# Fitting a helical minibinder to a minor capsid protein

The target is a minor capsid protein from Bacteroidota, possibly a single domain of it. Its binding site spans strands and neighboring loops, mixing aromatic, aliphatic, polar and acidic side chains.

Target sequence: MITTLKAIDIVWKRLNESPLKTAVNGGVYKQKRPLNSKKEDVIINSPTIVNLQLQEGLINVNIHVPNLLLSNNGAQDNSQPDHVRLEQLADIAASSLTDVWSDDGQINYDIQSQTVFEDEQTNAHYVNFRITFYSVNI

Starting binder, 65 residues: SREEREVAAVLEAQRLAVEYHKKIRANGGVPDEERRQYILGILETLYREIPEYRPEIDGIRAMLN

Predicted complex (target, then binder):
Amino acid sequence: MITTLKAIDIVWKRLNESPLKTAVNGGVYKQKRPLNSKKEDVIINSPTIVNLQLQEGLINVNIHVPNLLLSNNGAQDNSQPDHVRLEQLADIAASSLTDVWSDDGQINYDIQSQTVFEDEQTNAHYVNFRITFYSVNI
Amino acid sequence: SREEREVAAVLEAQRLAVEYHKKIRANGGVPDEERRQYILGILETLYREIPEYRPEIDGIRAMLN
């Protein structure tokens, strides 16, 4: 039986050893983004803290990218998403998170969905990957 | 060994069920009843033949619903 915290550790290890770690200018963290970070950070958490009784769980992978700083009509605008950077990092992350099997075949995880959300408080947007995590304990 | 073959059979059933579950989810939840029955038949055989793995087989079966 694999707990939610262990599943988060497994996905964290995958990403920390992947090209995504090298591509971002921040870090790969579990649960929370560092306080006041203005860097590109990757956060792995779960919407639910449960034991994985039936071999299926949900993991979030959030890739934070600061908004563009633009000059529009003589004023600064820091509200717009950096679409190009979000897409670049999302593509890199997807290559590491698509249909991943452990060597012993007991674990699989895969991307269920991908959505972009705004984080007004940090003047950033993030790509959320919703990961379905499957496990069997043999 | 026999034990290694039994573990491999359960893990293959797991793979089939995971792939089925992902396919159905990607297809709006529309079941593939022929494929589902194929995998259920495998699980029924394993359930009968490998009683020590019945809890794991039950968990695999749940992914087909």

Every structure and outcome here comes from computational prediction, and no affinity has been measured. Each variant is built on the best design so far and compared with it.

## Helix 3 and the target's C-terminus

Problem: Binder E56, on helix 3, rests against target V136 and I138. What does reversing its charge with E56K do?

Solution: Expected affinity is about the same, so the starting design stays. K56 touches target I138 and hydrogen-bonds to its backbone. The binder also shifts, gaining contacts through Q14 and H21 while losing others through V7, V10 and L11, changes that may cancel out.

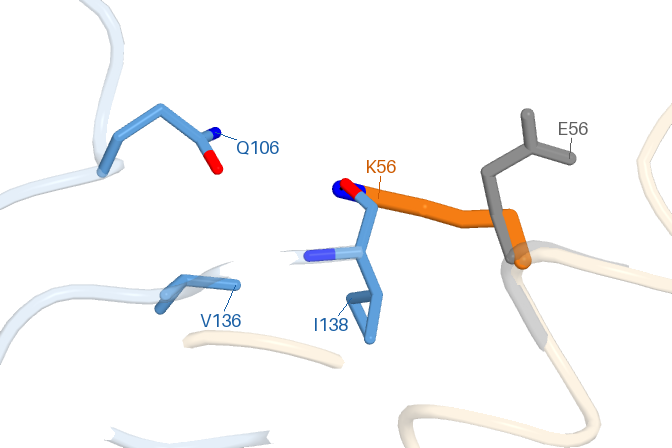
E56K near target Q106, V136 and I138, with the old binder laid onto the new pose, the old side chain gray, the new one orange and target residues blue. In every panel, a dashed line is a polar contact in that particular model; the description keeps to bonds found in a majority of the models.

Problem: What if the same glutamate becomes neutral, with E56Q?

Solution: This swap is expected to enhance affinity and is carried forward. Q56 stays against target V136 and trades the I138 contact for a hydrogen bond to the N137 backbone. The likely advantage is an amide that, unlike glutamate, can donate hydrogen bonds, without the pose shift seen with lysine.

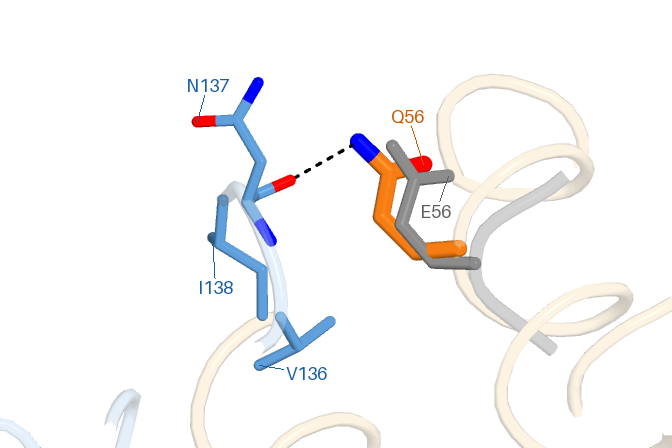
E56Q beside target V136, N137 and I138.

Problem: Binder G59, on helix 3, has no consistent target contact. How does G59F fare?

Solution: It is expected to reduce affinity. F59 reaches target Q53 and Q55, while binder K22 loses touch with target Y134. These polar glutamines may be poor partners for a large ring.

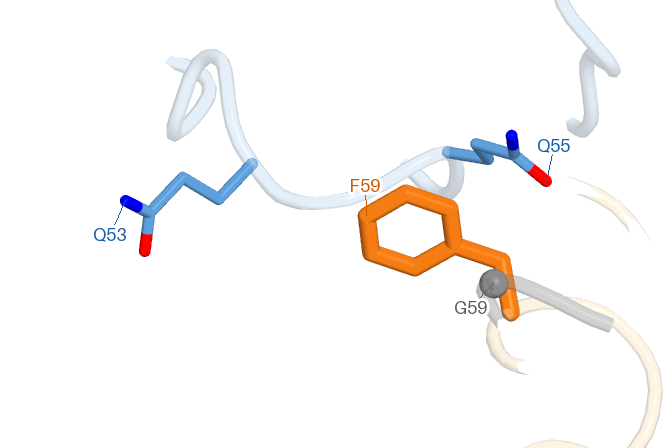
G59F beside target Q53 and Q55.

Problem: And G59Y, which gives that glycine position a ring with a hydroxyl?

Solution: Tyrosine is also expected to reduce affinity, so G59 stays. Y59 lies against target Q53, L54 and Q55. Both rings add contacts without benefit, suggesting that bulk is unwelcome here.

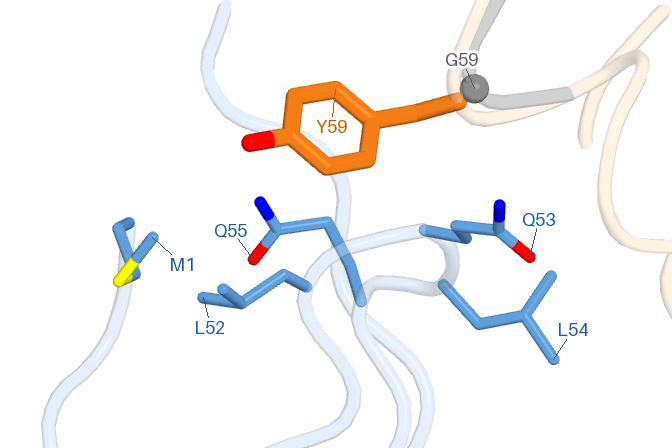
G59Y near target Q53, L54 and Q55.

## Helices 1 and 2 and the target's aromatic patch

Problem: Binder V18, on helix 1, nestles among target W101, N108 and Y134. What happens with V18E?

Solution: The swap is expected to reduce affinity sharply. The variant cannot be placed reliably on the target, plausibly because burying a charge between aromatic rings is costly.

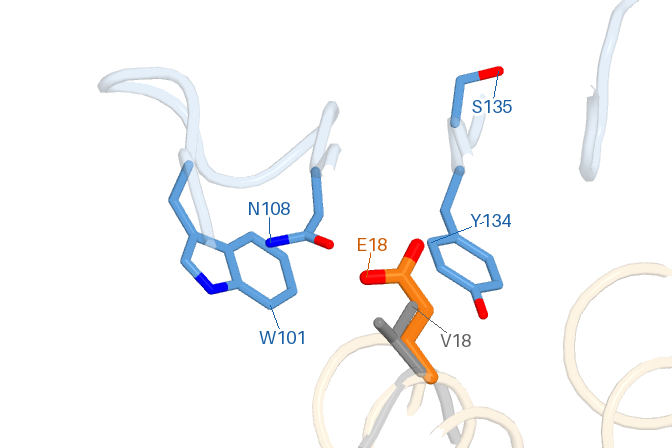
V18E laid onto the earlier design's pose, with target W101, N108 and Y134.

Problem: Binder R35, on helix 2, makes no lasting contact with the target. Does R35P matter?

Solution: Predicted affinity hardly moves, and R35 is retained. P35 has no steady contact either, which may explain the indifference, although proline often disturbs helices.

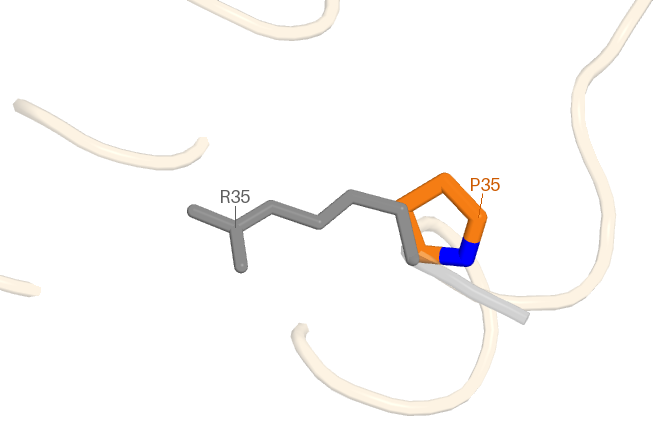
R35P, with no target residue close enough to draw.

Problem: On helix 1, binder V7 touches target I138, and binder Q14 touches target V136. What comes of V7K/Q14L?

Solution: The pair is expected to enhance affinity greatly, and both swaps are kept. K7 still meets I138, while L14 touches both V136 and target W101. Binder K22 and P55 pick up target D99 and Q53, respectively, and binder R25 forms a salt bridge with target D110. Meanwhile, binder V18 and H21 lose contacts with target Y134. Leucine plausibly suits its hydrophobic neighbors better than glutamine, but neither swap is tested alone.

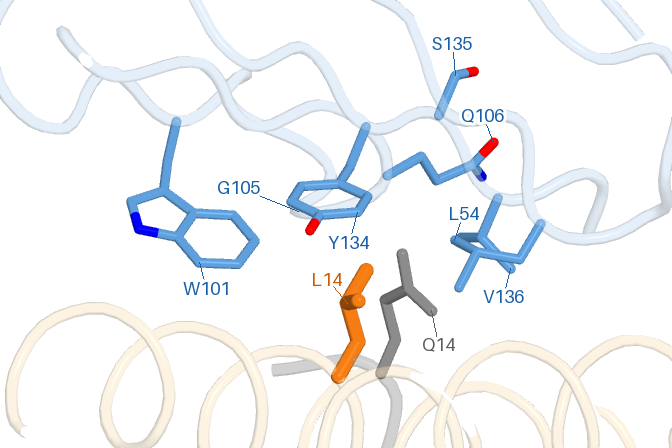
Q14L, from V7K/Q14L, near target W101, Y134 and V136.

Problem: Binder H21, on helix 1, now only grazes target Y134. What does H21R change?

Solution: Arginine is expected to enhance affinity and joins the best design so far. R21 forms a salt bridge with target E56 and a hydrogen bond with Y134, and binder V18 regains its Y134 contact. Arginine's reach and charged tip probably let it serve both partners.

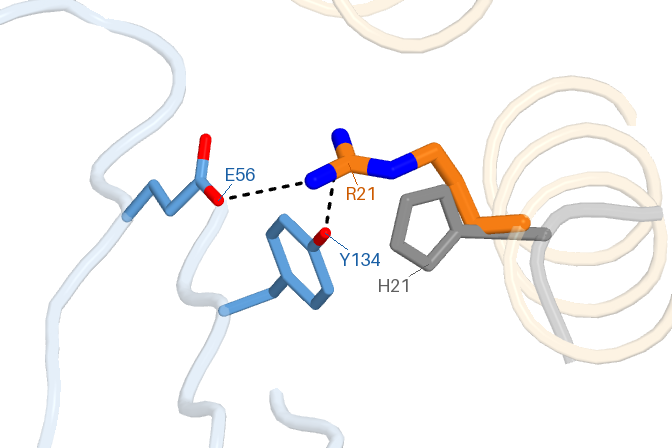
H21R beside target E56 and Y134.

## Around target Y134 and W101

Problem: Binder M63, on helix 3, leans on target L54 and Y134. How does M63N do?

Solution: A large reduction in affinity is expected, and no dependable pose emerges. Short, polar asparagine probably cannot replace methionine's flexible hydrophobic chain.

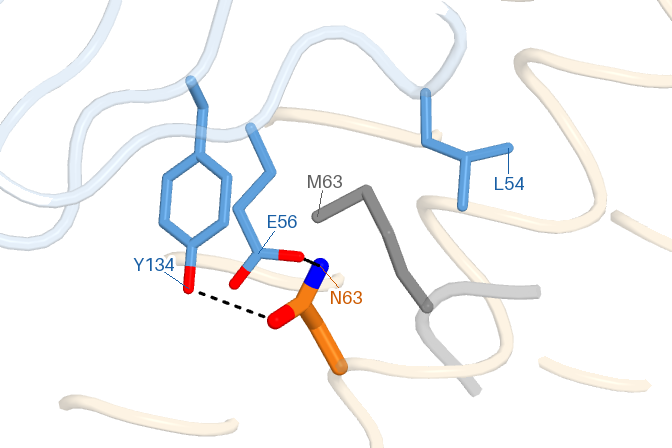
M63N near target L54, E56 and Y134.

Problem: Binder V18 again contacts target W101, N108 and Y134. What about a larger hydrophobic residue, V18F?

Solution: Phenylalanine is expected to reduce affinity substantially. It keeps all three neighbors, but binder R25 loses its salt bridge to target D110, and binder M63 loses Y134. The ring may wedge the surrounding interface apart.

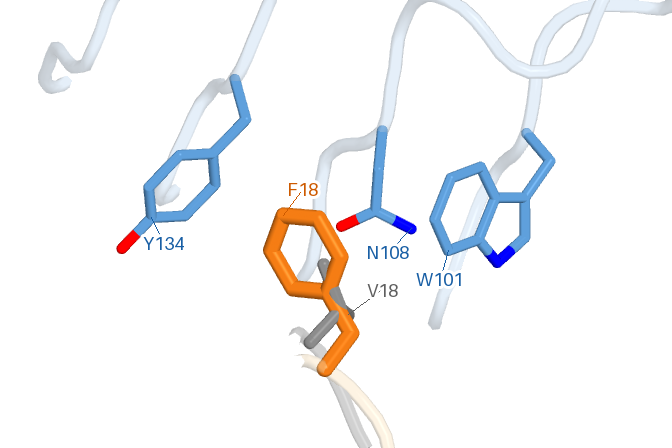
V18F among target W101, N108 and Y134.

Problem: Binder L11, on helix 1, sits against target Q106 and I138. What follows from L11P?

Solution: This swap is expected to reduce affinity steeply. P11 touches target G105 instead. Farther along, binder K22 loses its packing against target D99, and binder R25 loses its bonds to target D110 and the I111 backbone. Proline may distort the helix as well as removing leucine's packing.

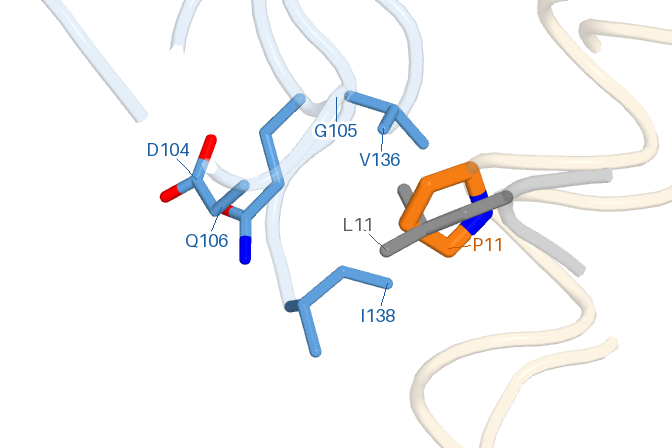
L11P near target G105, Q106 and I138.

Problem: Binder R21 bonds with target E56 and Y134. What does the long but uncharged side chain of R21M do?

Solution: Expected affinity is greatly reduced. M21 finds no stable target contact, supporting the idea that this position needs charge and hydrogen bonding as well as length.

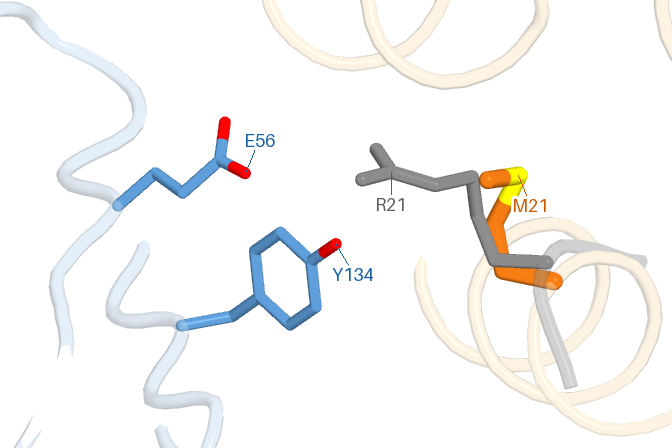
R21M beside target E56 and Y134.

Problem: Binder R15, on helix 1, lies against target W101. What is the effect of R15G?

Solution: Glycine is expected to reduce affinity considerably. G15 only brushes W101, so lost coverage of the ring and a floppier helix are both plausible causes.

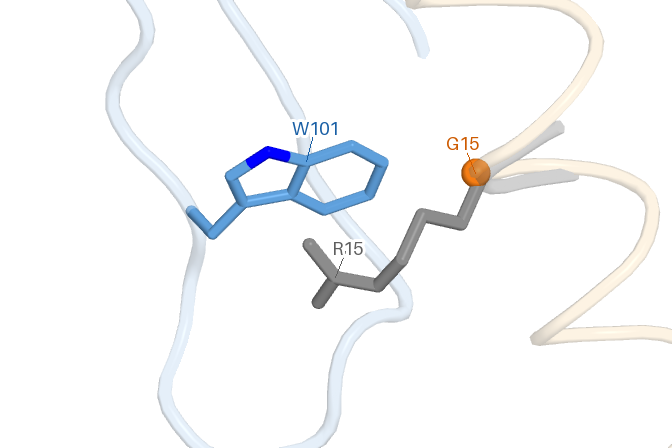
R15G beside target W101.

## Across the three helices

Problem: Binder Q56 now touches target Q53 and V136 and hydrogen-bonds to Q53 and the N137 backbone. How does Q56G compare?

Solution: It is expected to reduce affinity. The backbones of binder G56 and E52 hydrogen-bond to target Q53, but apparently cannot make up for glutamine's packing and its bond to N137.

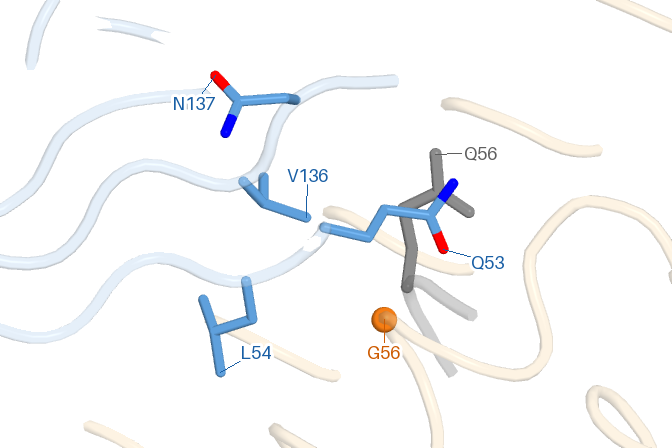
Q56G near target Q53, V136 and N137.

Problem: Binder K7 contacts target I138, and binder R15 contacts target W101. What does K7Q/R15V bring?

Solution: Together the swaps are expected to reduce affinity strongly. Q7 and V15 keep the same partners, so the contacts do not explain the result, and neither swap can be singled out.

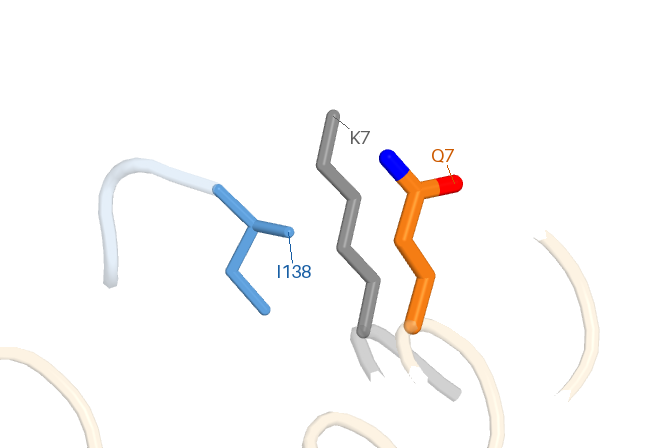
K7Q, from K7Q/R15V, beside target I138.

Problem: Binder E44, on helix 2, has no regular target partner. Does the charge reversal E44K register?

Solution: Affinity is expected to stay about level, and E44 remains. K44 also lacks a steady partner, so its charge probably matters little to the interface.

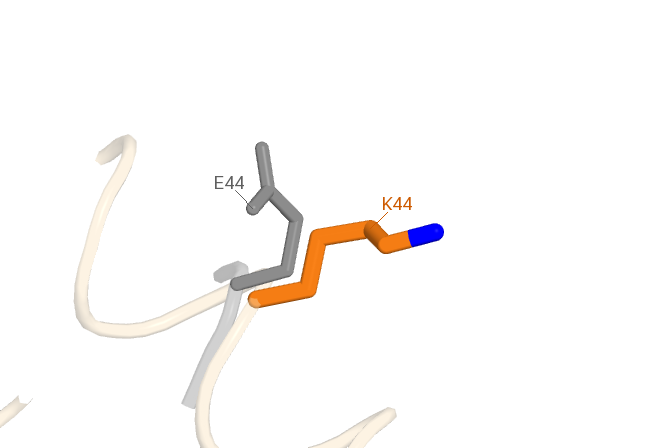
E44K, with no target residue near enough to show.

Problem: Binder K7 and R15 meet hydrophobic target residues, I138 and W101. What happens when both turn hydrophobic in K7F/R15L?

Solution: The variant is expected to reduce affinity severely, and its placement on the target is uncertain. Losing two positive charges near an acidic site might contribute, though the individual effects are unresolved.

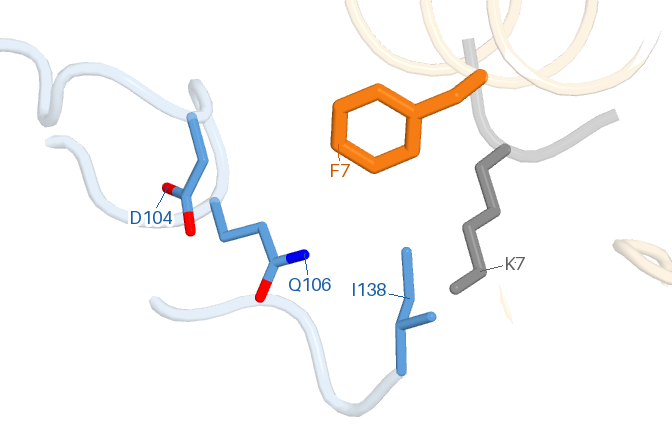
K7F, from K7F/R15L, near target D104, Q106 and I138.

Problem: How does V18H fare in the binder valine's spot among target W101, N108 and Y134?

Solution: Histidine is expected to reduce affinity by a wide margin, with no reliable pose. Taken with glutamate and phenylalanine, it suggests that this spot needs a side chain both compact and nonpolar.

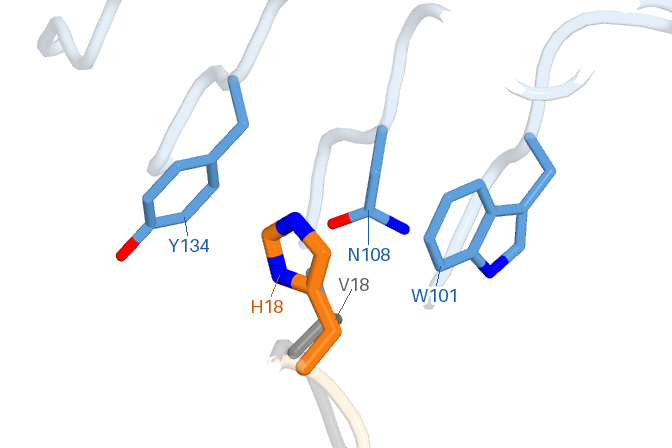
V18H among target W101, N108 and Y134.

## The whole interface

The best design overall carries V7K/Q14L/H21R/E56Q. Its interface is confidently modelled, and the swaps together are expected to enhance affinity greatly over the start.

Final sequence: SREEREKAAVLEALRLAVEYRKKIRANGGVPDEERRQYILGILETLYREIPEYRPQIDGIRAMLN

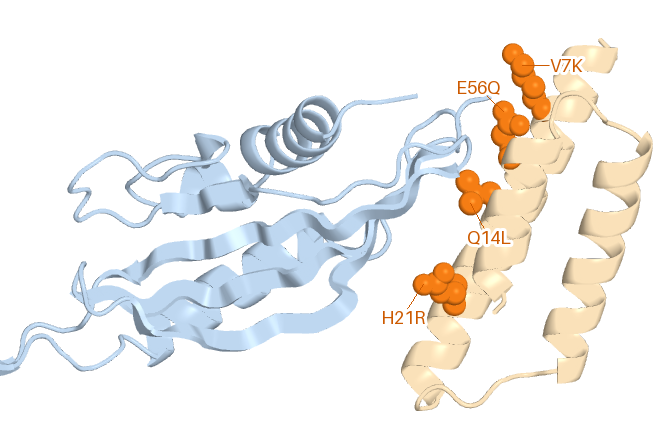
The final complex, with the target pale blue, the binder pale orange and side chains that differ from the start as orange spheres.

The predictions favor a hydrophobic stripe along binder helix 1: V10 and L11 against target I138, L14 against target W101 and V136, and a compact V18 between target W101 and Y134. Positive side chains accompany it. Binder R15 covers W101, and R21 links target E56 and Y134. Binder K22 and R25 pair with target D99 and D110, though neither is varied, and the separate contributions of binder K7 and L14 remain unknown.

On binder helix 3, the predictions favor a hydrogen-bonding glutamine at 56, glycine over aromatic rings at 59, and hydrophobic methionine at 63. They argue against charge or rings at 18, proline at 11, glycine at 15 or 56, methionine at 21, asparagine at 63, and replacing K7 and R15 together. The two swaps tried on helix 2 make little predicted difference.